Mutating a minibinder against MraZ

The target is the transcriptional regulator MraZ from Shewanella denitrificans.

Target sequence: MFRGASAINMDAKGRIAIPMRYRDQLHVHGTGVIVITIDIQSQCLLIYPLQEWELIEAKLLTLSDTNPVERSFKRRLLGHAHECELDSHGRVLVPPTLRQYAGLDKKAMLVGLLNKFELWDEAAWQQQMDDSQTLIQSQDLSSQDRLADFSL

Starting binder sequence: GISLDATVEDAEDLADKVADEFLRELRRRYGLDLDNLDVEEEDGRFRVRYELTGGNELEVDFAIDELERARVTLNGERLRIRRLRVRRR

Folding the sequences together gives this model.
Amino acid sequence: MFRGASAINMDAKGRIAIPMRYRDQLHVHGTGVIVITIDIQSQCLLIYPLQEWELIEAKLLTLSDTNPVERSFKRRLLGHAHECELDSHGRVLVPPTLRQYAGLDKKAMLVGLLNKFELWDEAAWQQQMDDSQTLIQSQDLSSQDRLADFSL
Amino acid sequence: GISLDATVEDAEDLADKVADEFLRELRRRYGLDLDNLDVEEEDGRFRVRYELTGGNELEVDFAIDELERARVTLNGERLRIRRLRVRRR
């Protein structure tokens, strides 16, 4: 399970190094192959270990090909998906079209979200954190069904 | 010390090749692995910092016009390069 946010850098070739603390978990499920795709709702990338991505694909098979929203969802997520391999030092090339989608240049944030990562431009991540704080402060969390009884 | 004879595409490719030799040795000897990287080009110099596990840092630094005179350090301590031969593609 992945957690925490790591400030990382992208080199001029578009490579990032996956921090070592995550690499053992990536190899538990395979050969160090990951899938990088876009997030549908945010201007960030999703990074899945291959075996986790296969579970996502199984779910996508249940979506309708005739419902326009479900079809568009599948098209965007699958159409941008790239299988990528980590090299022997844990580096991976982020495809150029995905870098453009997420506005990635040099400074990035790799965010662990249990079964996957999000990869953000660093400034965009800071803005997302500010927006999320504003959203939470503006809500009565007790009125959110799944949060009402949740305790830390 | 390492010896390297390589054809490279650019300065970053050279840094990669030099670093890969040292990273392999550091993993073998000390269990140090790459965690992050930071690339700078400034004032005619090319510098890559390789952040390693345990708070360690490998740095490769050279003048863009003197590729065969790379300086490599681990935590600021110079590492030996016995021979570096570089050809630009």
């Amino acid at each position: 399970m992945f957690r925490g946010a790591s400030a990382i850098n992208m080199d001029a070739k578009g490579r990032i190094a996956i921090p070592m603390r995550y690499r053992d978990q990536l190899h538990v499920h395979g050969t160090g192959v990951i899938v990088i795709t876009i997030d549908i709702q945010s201007q960030c990338l999703l990074i899945y270990p291959l075996q986790e991505w296969e579970l996502i694909e199984a779910k996508l098979l249940t979506l309708s090909d005739t419902n326009p929203v479900e079809r568009s969802f599948k098209r965007r997520l699958l159409g941008h998906a790239h299988e990528c391999e980590l090299d022997s030092h844990g580096r991976v090339l982020v495809p150029p079209t995905l870098r453009q989608y997420a506005g990635l240049d040099k400074k990035a944030m790799l965010v662990g979200l249990l079964n996957k990562f999000e990869l953000w431009d660093e400034a965009a991540w800071q803005q997302q954190m500010d927006d999320s704080q504003t959203l939470i402060q503006s809500q009565d969390l007790s009125s959110q069904d799944r949060l009402a009884d949740f305790s830390l | 010390g390492i010896s390297l004879d390589a054809t490279v595409e650019d300065a970053e490719d050279l840094a990669d090749k030099v670093a890969d030799e040292f990273l392999r040795e550091l993993r073998r000897r000390y269990g140090l692995d790459l965690d992050n990287l930071d690339v700078e080009e400034e004032d005619g110099r090319f510098r890559v910092r390789y952040e390693l596990t345990g708070g360690n840092e490998l740095e490769v630094d050279f003048a863009i016009d003197e590729l065969e005179r790379a300086r490599v350090t681990l935590n600021g301590e110079r590492l030996r390069i016995r021979r570096l031969r570089v050809r630009r593609r």

All structures and effects on binding described here come from a computer model's assessment of the interface, and none is measured.

1. Binder Leu37, in the second strand, lies against target Asp11 and Arg91, and its backbone hydrogen-bonds to target Asn9. What does p.Leu37Pro do to the starting binder, our initial parent sequence? Prediction: The design is expected to be a much weaker binder, with no reliable placement on MraZ. Proline lacks an amide hydrogen and restricts the backbone, so it probably disrupts this strand's pairing with the target.

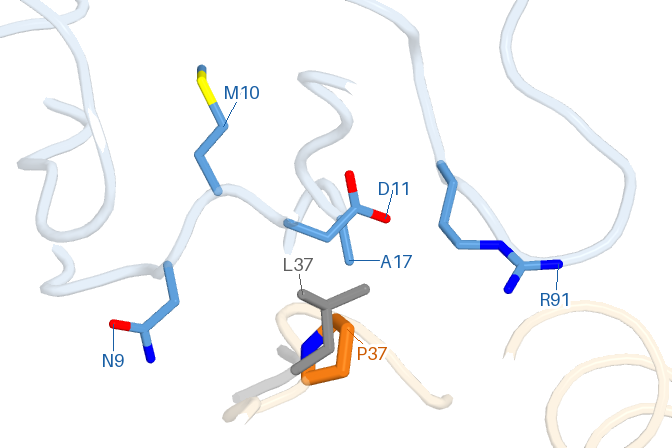
Binder p.Leu37Pro is overlaid on the parent pose, with the old side chain gray, the new one orange, and target residues including Asn9, Asp11 and Arg91 blue. Dashes in these pictures mark polar contacts in a single prediction; the text goes by what most predictions agree on, which may be fewer bonds.

2. Binder Leu23, in the first helix, touches target His89, while binder Asp35, in the second strand, hydrogen-bonds to the backbone of target Met20. How does p.Leu23Tyr/p.Asp35Glu fare? Prediction: The pair is expected to reduce affinity sharply, and the bound arrangement becomes uncertain. Tyrosine may crowd the histidine, or glutamate may overshoot the hydrogen bond, but their effects cannot be separated.

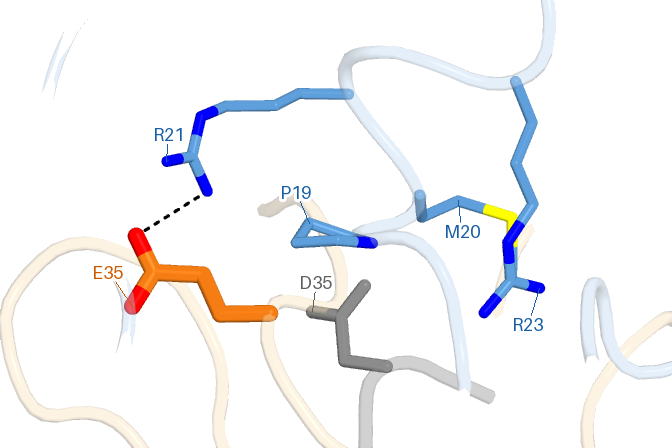
Binder p.Asp35Glu appears with target Pro19, Met20, Arg21 and Arg23.

3. In the second strand, binder Asn36 rests against target Ile8 and hydrogen-bonds to the backbone of target Asn9. What follows from p.Asn36Glu? Prediction: This mutation is predicted to be very harmful, and no dependable complex emerges. Glutamate is longer, charged and unable to donate a side-chain hydrogen bond, so it likely cannot stand in for the amide.

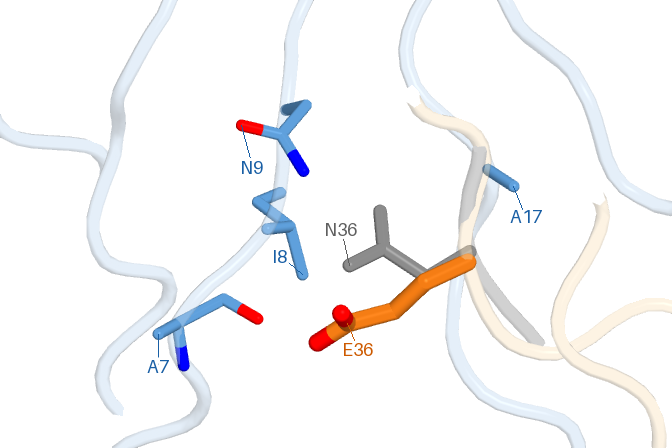
Binder p.Asn36Glu is overlaid on the parent pose beside target Ile8 and Asn9.

4. Binder Asp35 bonds to the backbone of target Met20, and binder Leu37 meets target Asn9, Asp11 and Arg91. What happens with p.Asp35Trp/p.Leu37Arg? Prediction: A far weaker binder is expected, and its position is unresolved. Tryptophan removes a small hydrogen-bond acceptor, while arginine brings positive charge near target Arg91; either or both could be responsible.

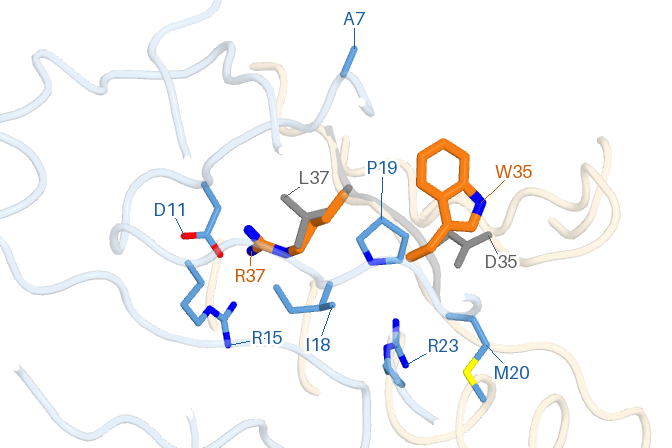
Binder p.Asp35Trp/p.Leu37Arg is overlaid on the parent pose near target Asp11, Arg15, Met20 and Arg23.

5. Binder Leu23 leans on target His89 from the first helix. What is the effect of p.Leu23Asn? Prediction: The change is expected to reduce affinity greatly, leaving no trustworthy view of the contacts. A shorter, polar side chain probably covers the histidine ring less well than leucine does.

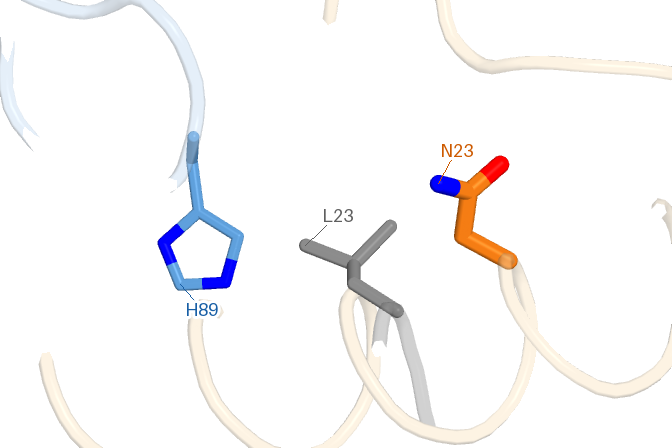
Binder p.Leu23Asn is shown with target His89.

6. One helical turn along, binder Arg27 hydrogen-bonds to target His89 and the backbone of target Ser88. How does p.Arg27Ala compare with the parent sequence? Prediction: It is predicted to be highly harmful, and the binder no longer docks convincingly. Alanine's methyl group can make neither bond, which likely frees the helix from this target loop.

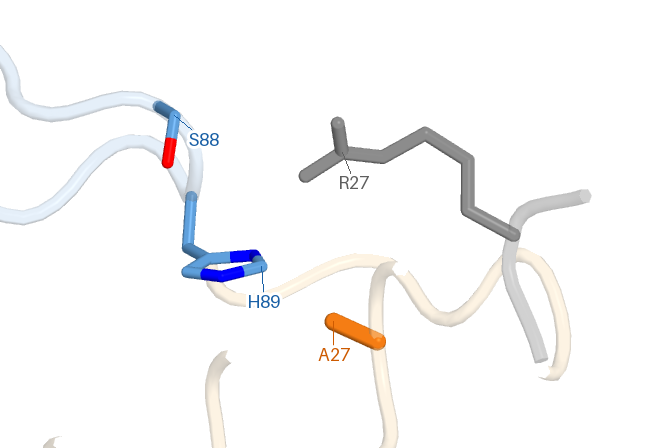
Binder p.Arg27Ala is overlaid on the parent pose beside target Ser88 and His89.

7. Binder Ala6, in the first strand, has no consistent contact with MraZ. What comes of p.Ala6Val? Prediction: This design is expected to be a weaker binder, with an uncertain pose. The contacts do not explain why, although the extra bulk might disturb the binder's own fold.

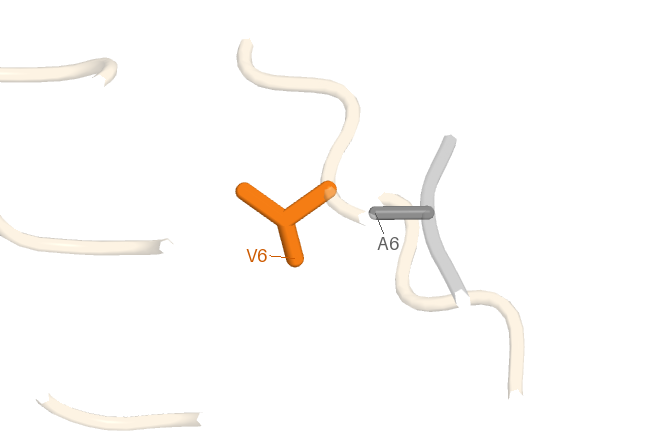
Binder p.Ala6Val is overlaid on the parent pose, with no target residue near enough to draw.

8. Binder Glu12, in the first helix, touches target Lys13 near the like-charged target Asp11. Binder Leu34, in a loop, nestles among target Ala17, His89 and Arg91, its backbone hydrogen-bonded to target Arg23. What does p.Glu12Met/p.Leu34Asp do? Prediction: Together the mutations are expected to reduce affinity severely, and no clear binding mode remains. Putting a charge in leucine's packed site is a plausible cause, though the methionine may contribute.

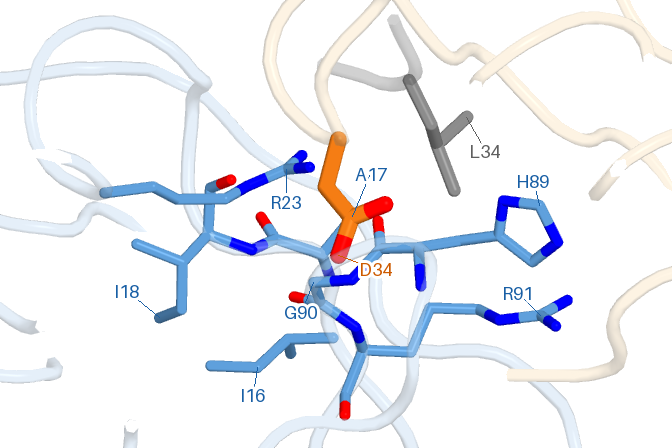
Binder p.Leu34Asp is overlaid on the parent pose among target Ala17, Arg23, His89 and Arg91.

9. With binder Leu34 sitting against target Ala17, His89 and Arg91, what about p.Leu34Gly alone? Prediction: The mutation is predicted to be very harmful, and the complex cannot be modelled with confidence. Glycine removes the nonpolar side chain and adds flexibility, probably leaving a gap and a looser loop.

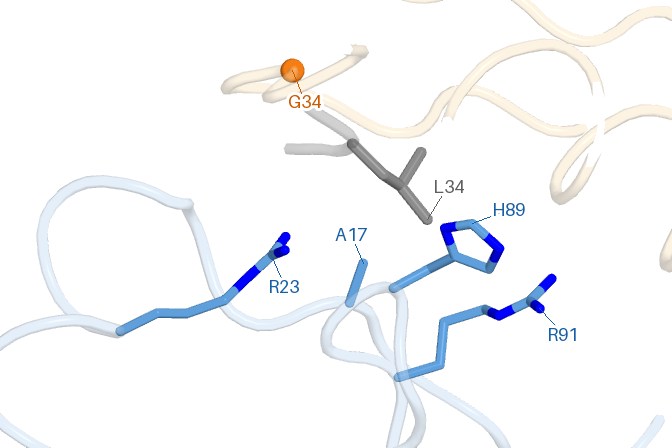
Binder p.Leu34Gly is overlaid on the parent pose among target Ala17, Arg23, His89 and Arg91.

10. In the same loop, binder Asp33 touches target Met20. How does the design respond to p.Asp33Glu? Prediction: The change is expected to enhance affinity, and this design becomes the parent sequence. Glu33 still meets the methionine; binder Leu37 gains contact with target Ile16 and Ala17, while binder Leu34 loses target His89. The longer side chain may let the neighbouring strand settle closer.

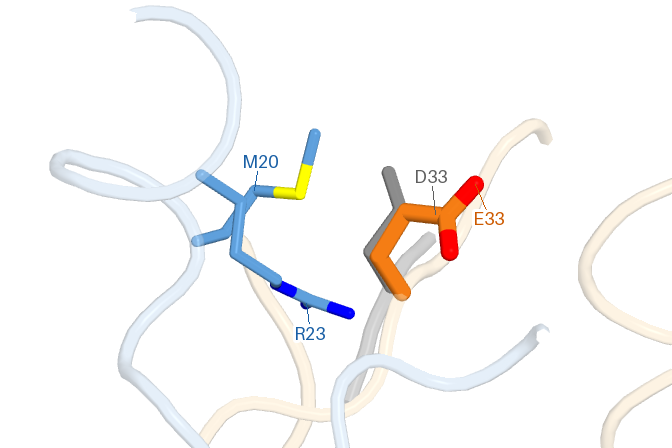
Binder p.Asp33Glu is shown with target Met20 and Arg23.

11. Binder Val39, in the second strand, hydrogen-bonds through its backbone to target Lys106. What results from p.Val39Asp? Prediction: The design is expected to be a much stronger binder, so Asp39 joins Glu33 in the parent sequence. It keeps the backbone bond, adds a salt bridge to target Lys106 and hydrogen-bonds to the backbone of target Ala12. These gains apparently outweigh lying against the like-charged target Asp11. Elsewhere, binder Leu34 regains target His89, and binder Asn36 loses a bond to the backbone of target Ala7.

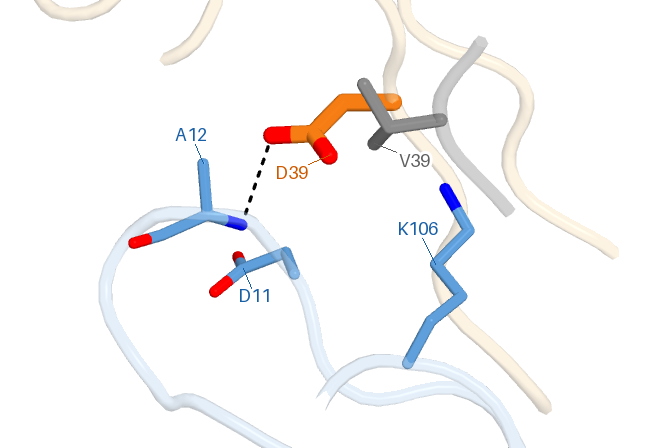
Binder p.Val39Asp appears with target Asp11, Ala12 and Lys106.

12. Binder Arg27 still hydrogen-bonds to target Ser88 and His89. Where does p.Arg27Phe lead? Prediction: It is predicted to be harmful. Phe27 finds no lasting target contact, binder Leu34 loses target His89, and binder Leu37 loses target Arg15 and Ile16. Binder Glu33 gains a salt bridge to target Arg23 and binder Asp38 touches target Asn9, but these seem not to make up for arginine's hydrogen bonds and the lost packing.

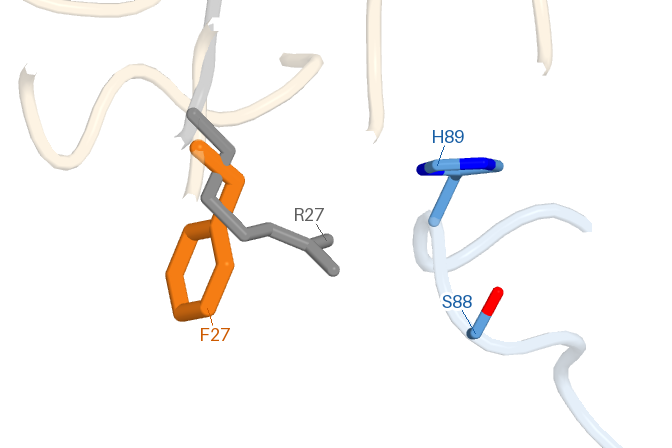
Binder p.Arg27Phe is shown with target Ser88 and His89.

13. Binder Asn36 combines contact with target Ile8 and a hydrogen bond to the backbone of target Asn9. How does p.Asn36Leu fare? Prediction: A much weaker binder is expected, without a credible docked structure. Leucine is similar in size and could suit the isoleucine, so the result suggests that the polar amide is what matters.

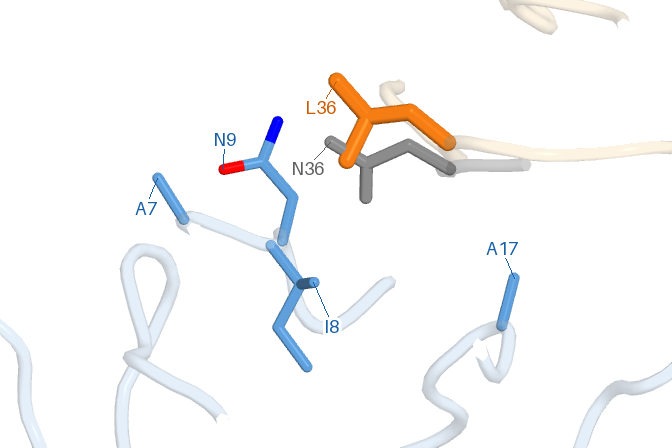
Binder p.Asn36Leu appears with target Ala7, Ile8, Asn9 and Ala17.

14. Binder Glu33 lies against target Met20. What does p.Glu33Tyr bring? Prediction: The mutation is predicted to be harmless but no real help, so the parent sequence keeps glutamate. Tyr33 also touches the methionine, suggesting that reach matters more than charge here. Binder Asn36 and Asp38 gain contacts with target Ala7 and Asn9 respectively, while binder Leu34 loses target His89 and binder Leu37 loses target Arg15 and Ile16.

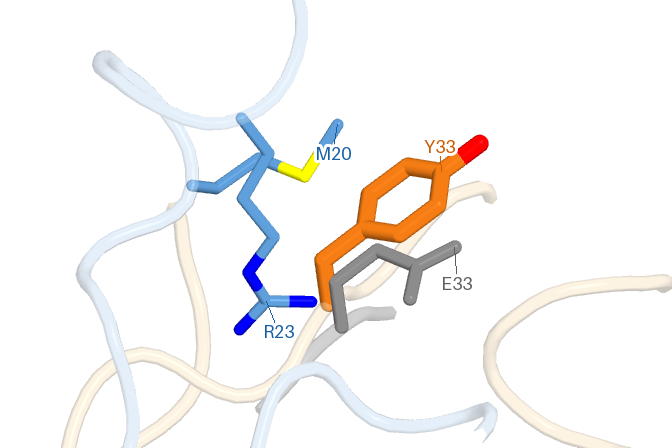
Binder p.Glu33Tyr is shown with target Met20 and Arg23.

15. Binder Asn36 sits beside target Ile8, bonded to the backbone of target Asn9. What happens with p.Asn36Tyr? Prediction: It is expected to reduce affinity steeply, and the binder's placement becomes doubtful. Like glutamate and leucine, tyrosine probably cannot reproduce the short amide's hydrogen-bond geometry, and its ring may also crowd the site.

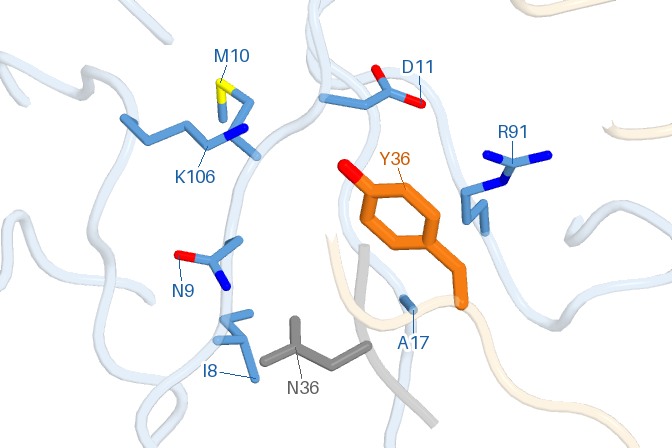
Binder p.Asn36Tyr appears with target residues including Ile8, Asn9, Asp11 and Arg91.

16. Binder Glu12 touches target Lys13, whereas binder Asp43, in a loop, has no regular partner on MraZ. What is the effect of p.Glu12Gln/p.Asp43Gly? Prediction: The pair is predicted to be helpful, and both mutations enter the parent sequence. Gln12 keeps the lysine contact and Gly43 still has no partner. Binder Glu33 gains a salt bridge to target Arg23, and the charge of binder Asp39 is no longer close to that of target Asp11. Less negative charge or an easier loop turn could explain the gain, but neither mutation is tested alone.

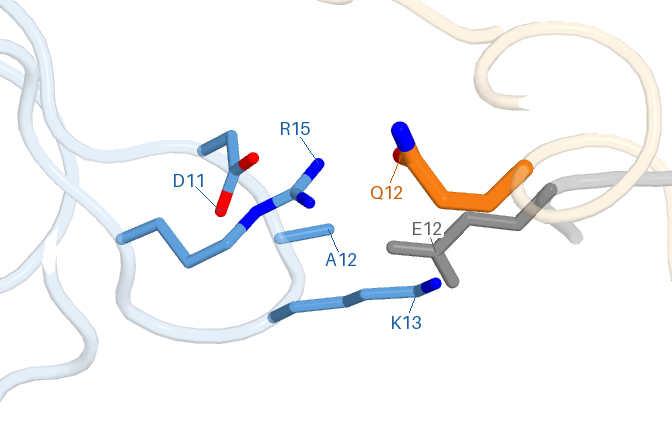
Binder p.Glu12Gln is shown with target Asp11, Ala12, Lys13 and Arg15.

17. Binder Leu34 contacts target Ala17, His89 and Arg91, and its backbone bonds to target Arg23. How does p.Leu34Ile compare? Prediction: Affinity is expected to stay about the same, and the parent sequence keeps leucine. Ile34 retains only the histidine contact and the backbone bond, while binder Tyr50 gains a hydrogen bond to target Arg91. A nonpolar side chain of this size seems sufficient, even with different branching.

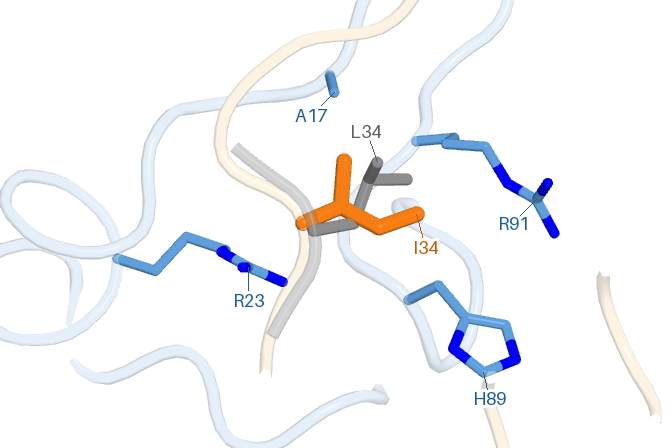
Binder p.Leu34Ile appears with target Ala17, Arg23, His89 and Arg91.

18. Binder Asp35 hydrogen-bonds to the backbone of target Met20. What follows from p.Asp35Thr? Prediction: This design is expected to be a weaker binder. Thr35 only grazes target Ala17, Met20 and Arg23, probably because its hydroxyl cannot replace the carboxylate as an anchor. Binder Glu33 loses its salt bridge, binder Thr53 loses target Met20, and binder Asp39 again nears the like charge of target Asp11, although binder Tyr50 gains a bond to target Arg91.

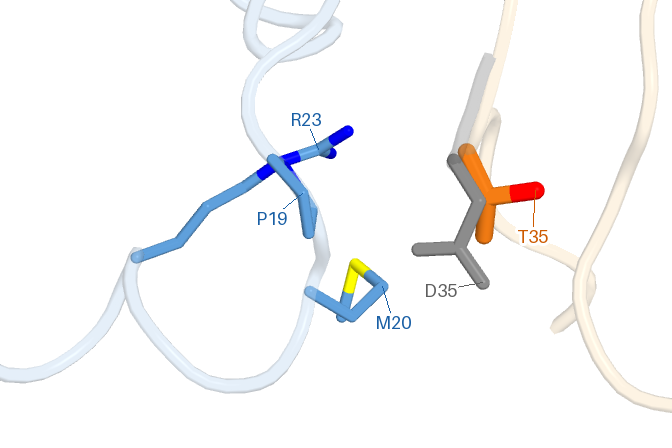
Binder p.Asp35Thr is shown with target Pro19, Met20 and Arg23.

The best overall is design 16, which carries p.Glu12Gln/p.Asp33Glu/p.Val39Asp/p.Asp43Gly. Its interface is modelled with confidence, and it is expected to be a much stronger binder than the starting sequence.

Final binder sequence: GISLDATVEDAQDLADKVADEFLRELRRRYGLELDNLDDEEEGGRFRVRYELTGGNELEVDFAIDELERARVTLNGERLRIRRLRVRRR

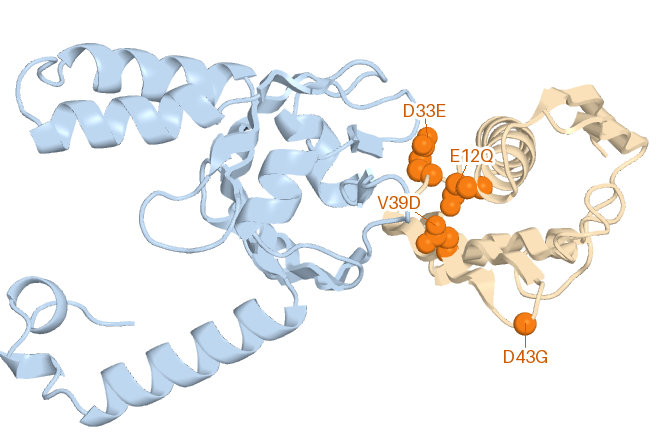
The whole final complex shows the target in pale blue and the binder in pale orange, with side chains that differ from the start as orange spheres.

Against MraZ, the predictions favor a binder strand that hydrogen-bonds to the target's backbone through short polar side chains: Asp35 to target Met20, Asn36 to target Asn9, and Asp39 to target Ala12, with a salt bridge to target Lys106. Nonpolar packing around target Ala17 and Arg91 comes from binder Leu37 and Leu34, the latter replaceable by isoleucine. At binder position 33, they favor something longer than aspartate beside target Met20.

On the binder's helix, they favor nonpolar Leu23 and hydrogen-bonding Arg27 against the target loop holding His89. Binder Gln12 is favored together with Gly43. Binder Asp16, Asp20 and Asp38 form salt bridges with basic target residues, though no mutation tests their importance. The changes to avoid in the binder, by these predictions, are proline at 37, replacing the amide at 36, threonine at 35, glycine at 34, asparagine at 23, losing arginine's hydrogen bonds at 27 and, away from the interface, valine at 6.